# Shaping a nanobody against a mycobacterial lipocalin-like protein

The target, a lipocalin-like domain-containing protein from Mycobacteriaceae: MPEAYALVMIHTAVIGVCEYRISTEEDVIEARWITADQVEEGCKICRGRATGDTSNGFPGDYHVKYFGAEDELVGDLDLHIEQLGDACRLTWRNRPDADSAPGEIAFEGIGFQTDGQSMVLTYWMTE

The starting binder, a nanobody: EVQLVESGGGLVQPGGSLRLSCTASGMIRGFINMGWYRQAPGNQRELAATIYILGATEYADSVKGRFTISRDKNTVYLQMNSLKPEDTAVYYCHLKTRRGADYYVDYWGQGTQVTVSS

Here is the predicted structure of the unmutated complex.
Amino acid sequence: MPEAYALVMIHTAVIGVCEYRISTEEDVIEARWITADQVEEGCKICRGRATGDTSNGFPGDYHVKYFGAEDELVGDLDLHIEQLGDACRLTWRNRPDADSAPGEIAFEGIGFQTDGQSMVLTYWMTE
Amino acid sequence: EVQLVESGGGLVQPGGSLRLSCTASGMIRGFINMGWYRQAPGNQRELAATIYILGATEYADSVKGRFTISRDKNTVYLQMNSLKPEDTAVYYCHLKTRRGADYYVDYWGQGTQVTVSS
Repeated sequence: MPEAYALVMIHTAVIGVCEYRISTEEDVIEARWITADQVEEGCKICRGRATGDTSNGFPGDYHVKYFGAEDELVGDLDLHIEQLGDACRLTWRNRPDADSAPGEIAFEGIGFQTDGQSMVLTYWMTE
Repeated sequence: EVQLVESGGGLVQPGGSLRLSCTASGMIRGFINMGWYRQAPGNQRELAATIYILGATEYADSVKGRFTISRDKNTVYLQMNSLKPEDTAVYYCHLKTRRGADYYVDYWGQGTQVTVSS
């Protein structure tokens, strides 16, 4: 392909959108999320909750739990958020049964802050 | 229509290992979790292992530490190590989906026999 028209493809089984909002509860980020394959008539936004030091905003390390439409636990991950200029990069790692080493990356994402207390982002499952 | 294609069962000696795989063919919408249930003769079908849409896992107490479930796209794998005679069962691939607000659809494979015998 000509350099100016290069196509970048991400092959993923899971892709979605999420809103993070720093909670009034100390050191909590509330999440609202949905995957692309759940979007249809009658769909519902799902919830999540991250815990970690929010005193400096979103950048940092968090333990995050995601819940499905019936509040069943569907994700339990270690989240890293970094600020890269105007954008954030997010990395979610699996939590191993033992804390011998950091888990494998399960998801990656990018986002940006909307009003200092909230962030919109997209995420996708890595290979 | 979604179909589940299983492989990997067989006969193995105690202490051995097997790896099951299950691939969902067709368009999956509303994926919730995918994994295996198992049924030994005379027993009810029980969950062995499952993996959820965002990577959370659930295992029966009797297999924790020995079985590991993983997902690659529309395929799930069950690595079964340190197999015991009591793991002998038919293993059924299971996919749970949610359609619309409150409509759930479960898909089941045909089952694959795992036999652990000396």

The site has a hydrophobic patch and an acidic flank. The binder's CDR2 covers target W33, Y66, V74 and F107 and forms backbone hydrogen bonds with the strand at V74. CDR1 meets target D37 in a helix, while CDR3 reaches target E40 and E70 in loops. Numbering is sequential along each chain and follows no antibody scheme.

All structures and outcomes here are computed predictions, not laboratory measurements. Each candidate is built on the running best and compared with it.

## 1. I53V

Q: Binder I53, in CDR2, rests against target V14 and V74. What does trimming it to valine do?

A: The candidate ranks higher and becomes the running best. Valine keeps both contacts, and binder R29 gains a salt bridge to target E40. A compact hydrophobic side chain may fit more comfortably here.

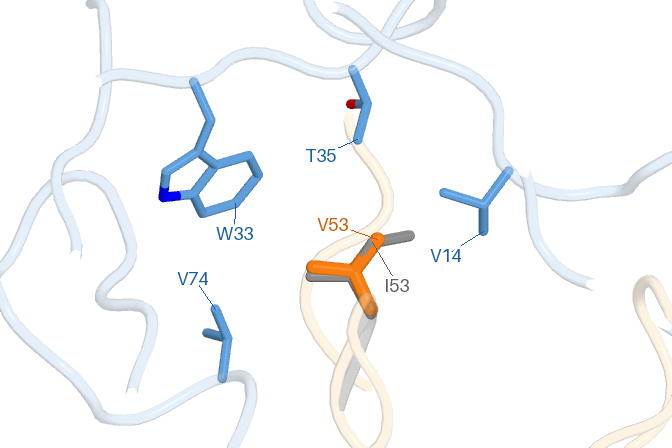
I53V near target V14, W33, T35 and V74, with the old side chain gray, the new one orange and target residues blue. Each close-up shows one of several predicted models, with close polar atoms joined by dashes; the text counts only contacts that most of the models share.

## 2. Y104V

Q: In CDR3, binder Y104 lies against target E70 and hydrogen-bonds to it. How does valine compare?

A: The ranking is essentially unchanged, and the swap is not kept. Valine only grazes E70, but binder K96 now forms a salt bridge with that glutamate and binder R98 leans on it, which may offset the loss.

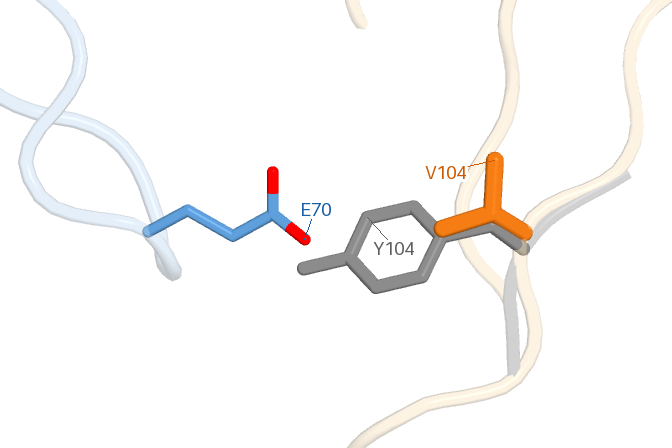
Y104V beside target E70.

## 3. V53M

Q: Binder V53 touches target V14 and V74. What happens with the longer methionine?

A: This version is predicted to bind more weakly, so valine stays. Methionine keeps target V74 and reaches W33, T35 and Q38, but leaves V14. A close fit beside V14 may matter more than a wider reach.

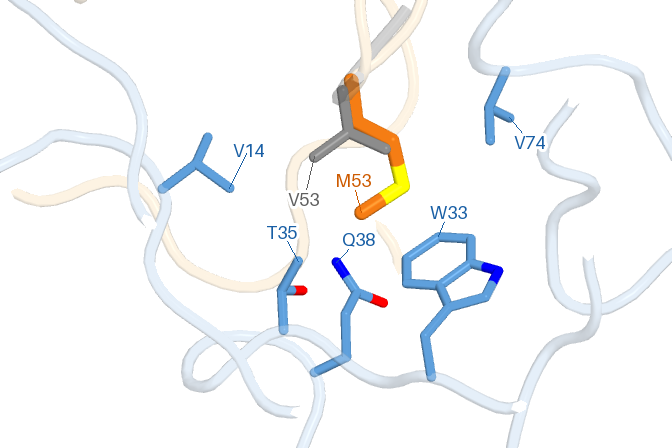
V53M among target V14, W33, T35, Q38 and V74.

## 4. R98F

Q: Binder R98, in CDR3, contacts target A69 and sits near the similarly charged target K44. How does uncharged phenylalanine fare?

A: It ranks far lower and is dropped. The ring settles on target C43 instead of A69, and binder G100 loses its backbone hydrogen bond to target E40. Disturbing the loop probably outweighs any relief from charge repulsion.

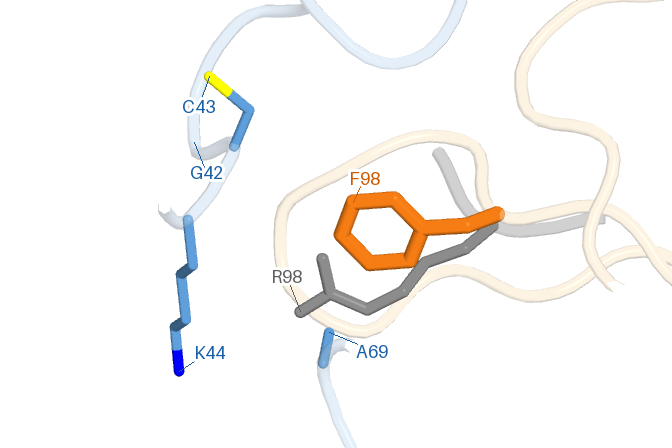
R98F with target G42, C43, K44 and A69.

## 5. L54F

Q: Binder L54, in CDR2, nestles among target W33, Y66, V74 and F107, its backbone bonded to V74. What does phenylalanine do here?

A: The design is predicted to bind more tightly and is the new running best. F54 keeps those interactions and adds target V14, T35 and Y123, while binder Y52 meets target E72. The larger ring likely fills this aromatic-lined pocket more completely.

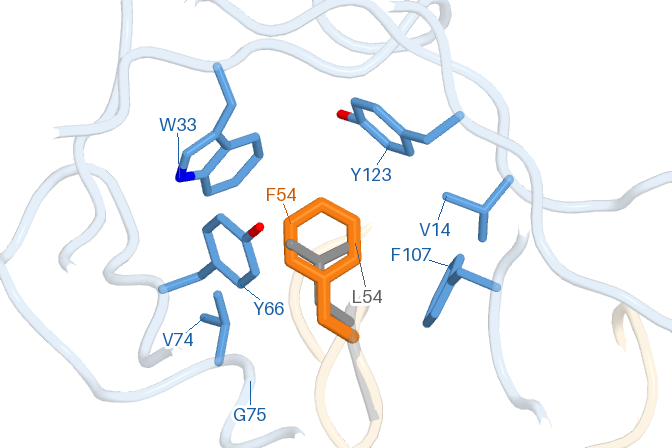
L54F among target V14, W33, Y66, V74, F107 and Y123.

## 6. F31L

Q: In CDR1, binder F31 hydrogen-bonds to target D37 through its backbone. Does a swap to leucine matter?

A: The candidate ranks lower, and F31 is retained. The backbone bond survives and binder K73 gains contact with target E127, so the contacts do not explain the decline.

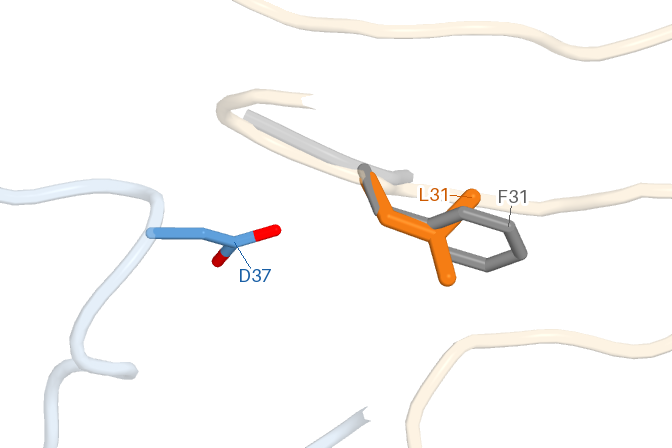
F31L next to target D37.

## 7. I28L + V53Q

Q: Binder I28, in CDR1, brushes target D37, and binder V53 sits against target V14 and V74. What follows from leucine and glutamine in their places?

A: Predicted binding is much weaker, and neither swap is kept. L28 skims target H11. Q53 touches target W33 and V74 and hydrogen-bonds to Q38, but leaves V14, as methionine does. Binder R99 also loses contact with target E40. A long polar side chain may suit position 53 poorly, though the two swaps cannot be judged separately.

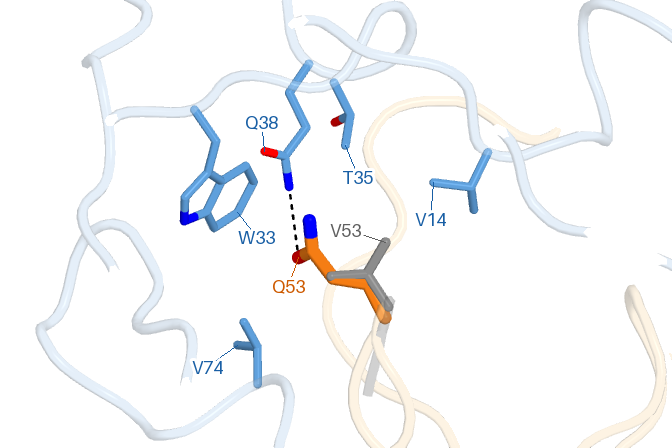
V53Q with target V14, W33, T35, Q38 and V74.

## 8. R29G + G55S

Q: In the running best, binder R29 in CDR1 lightly touches target D37, V39 and E40, while binder G55 in CDR2 bonds to the backbone of target V74. What if they become glycine and serine?

A: The pair ranks lower and is set aside. G29 retains only faint contact with D37. S55 loses the backbone bond and sits loosely by target V74, L77, N94, A106 and F107. Serine may distort a turn that suits glycine, but removing arginine from an acidic surface could also contribute.

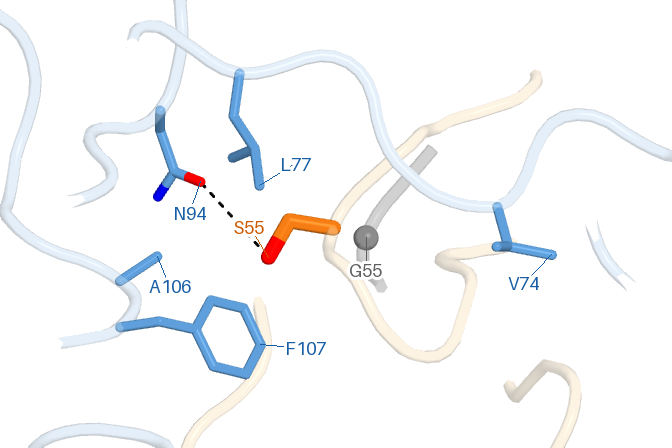
G55S near target V74, L77, N94, A106 and F107.

## 9. F54V

Q: Binder F54 occupies the pocket that includes target W33, Y66, F107 and Y123. How does valine perform there?

A: It ranks far lower, so F54 stays. The binder can no longer be placed reliably, leaving its new contacts uncertain. The order of phenylalanine, then leucine, then valine suggests that this pocket rewards hydrophobic bulk.

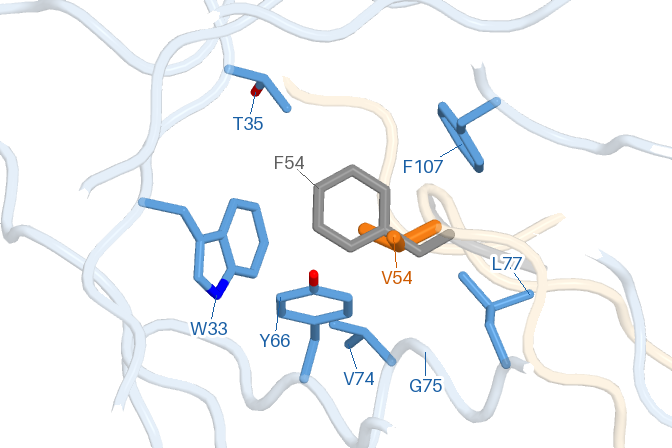
F54V with target W33, T35, Y66, V74 and F107.

## 10. I32H

Q: Binder I32, in CDR1, makes only glancing contact with target E72. What is the effect of histidine?

A: The candidate is predicted to bind much more weakly and is discarded. The binder shifts, with H32 just reaching target V14, and binder G30 trades its hydrogen bonds to target D37 for one to target A13. Isoleucine may help hold CDR1 in position despite touching the target so little.

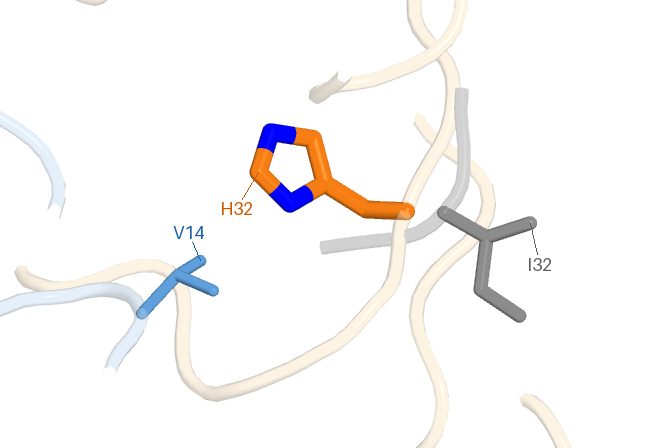
I32H near target V14, with the old binder laid onto the new pose.

## 11. A56G

Q: Binder A56, in CDR2, lies along target L73, V74 and G75 and bonds to the V74 backbone. What comes of removing its methyl group?

A: The ranking falls sharply, and the running best stands. Glycine keeps the hydrogen bond but loses the packing, and binder framework residue R71 parts from target M125. A side chain here probably steadies the loop against the strand.

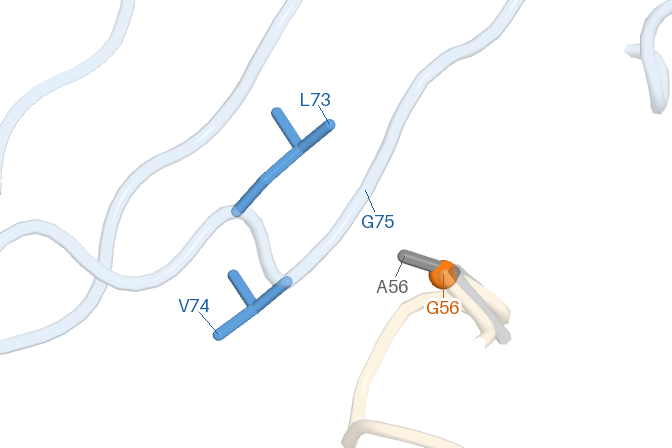
A56G alongside target L73, V74 and G75.

## 12. A56Y + D102G

Q: Binder A56 touches target L73, V74 and G75, whereas binder D102 in CDR3 has no consistent target partner. How do tyrosine and glycine fare in their places?

A: Together they rank higher, and both enter the running best. Y56 rests on target L73 and V74 and keeps the backbone bond, while G102 still lacks a steady partner. Binder Y59 now touches and hydrogen-bonds to target D99, although binder A101 loses a backbone bond to target G42. A broader CDR2 footprint could explain the gain, as could less negative charge near an acidic site, so neither swap earns sole credit.

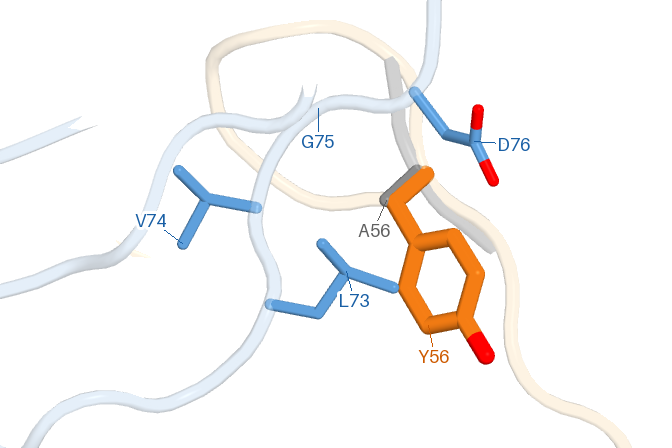
A56Y alongside target L73, V74, G75 and D76.

## 13. I28S + I32G

Q: In CDR1, binder I28 grazes target D37 and binder I32 grazes target E72. What happens when they shrink to serine and glycine?

A: Much weaker binding is predicted, so both isoleucines remain. S28 finds no lasting partner, and G32 only brushes D37. Binder G30 and F31 lose their hydrogen bonds to D37, with F31 turning to target A13. The resemblance to I32H suggests that I32 supports the loop, though I28S may share the blame.

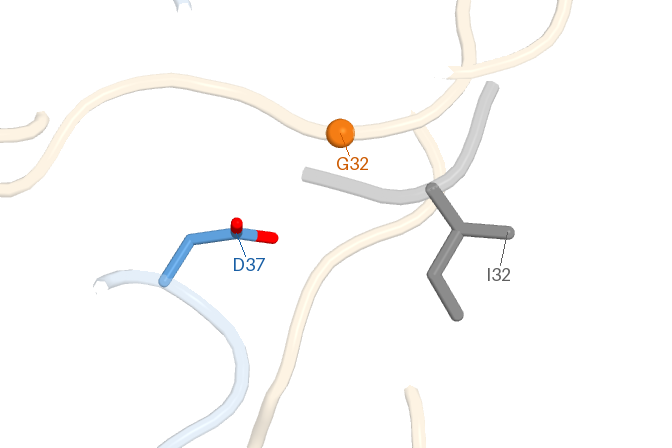
I32G near target D37, with the old binder laid onto the new pose.

## 14. G100R

Q: The backbone of binder G100, in CDR3, hydrogen-bonds to target E40. What does arginine do beside this acidic loop?

A: It ranks lower and is not carried forward. R100 merely skims target E40, E41 and G42, and the bond is gone. Binder A101 regains its bond to G42, but binder R29 loses one to the backbone of target V39. The close approach that glycine allows seems more useful than an extra positive charge.

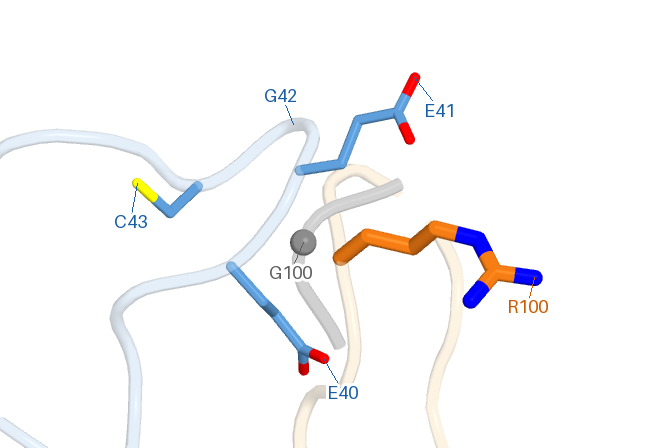
G100R beside target E40, E41, G42 and C43.

## 15. T57Y

Q: Binder T57, in CDR2, makes slight contact with target D99. How does tyrosine compare?

A: This candidate is predicted to bind more weakly, so threonine stays. Y57 only brushes target D97. Binder Y56 gains contact with target G75, but binder Y59 loses both its packing and its hydrogen bond with D99. The bulky ring may disrupt that pairing.

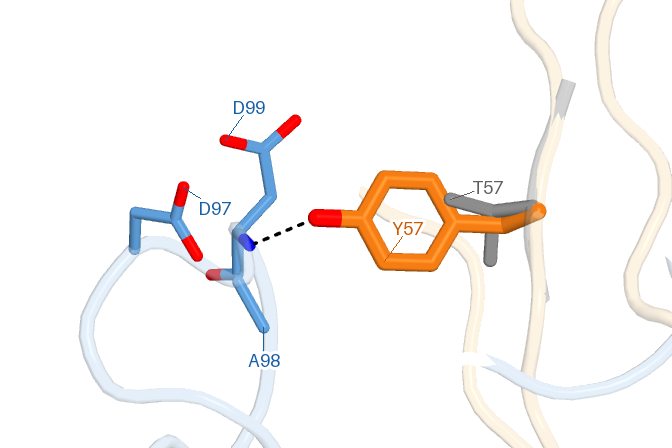
T57Y near target D97, A98 and D99.

## What this target wants from a binder

The overall best is candidate 12, which carries I53V + L54F + A56Y + D102G. It ranks far higher than the start, and its interface is predicted with confidence.

Its sequence: EVQLVESGGGLVQPGGSLRLSCTASGMIRGFINMGWYRQAPGNQRELAATIYVFGYTEYADSVKGRFTISRDKNTVYLQMNSLKPEDTAVYYCHLKTRRGAGYYVDYWGQGTQVTVSS

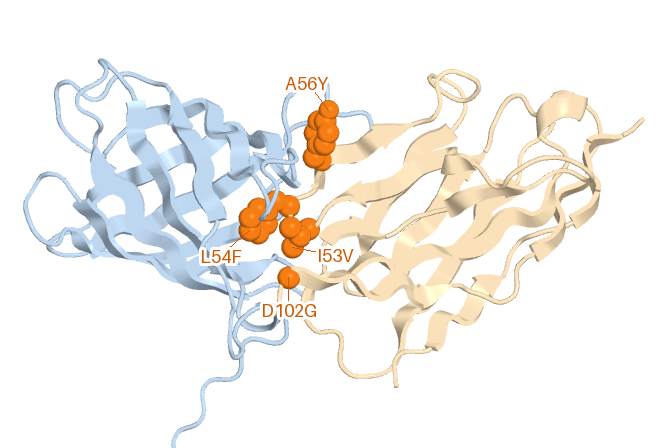
The final complex, with the target pale blue, the binder pale orange and side chains that differ from the start as orange spheres.

The predictions favor a hydrophobic CDR2 whose backbone, at binder positions 54 to 56, hydrogen-bonds to target V74. They prefer compact valine at 53 and a large aromatic ring at 54. Position 56 appears to need a side chain to lay against the strand, and glycine is the safer choice at 55. Binder Y59 extends the interface to target D99.

On the acidic flank, the favored design bonds the backbones of binder G30 and F31 to target D37, and that of binder G100 to target E40, which also forms salt bridges with binder R29 and R99. Keeping binder F31, I32 and R98 is favored, while position 104 tolerates valine.

The predictions argue against long side chains at binder position 53, a small one at 54, glycine at 56, and bulk at 57 or 100. They also discourage swaps that pull CDR1 away from target D37, even at positions that hardly touch the target themselves.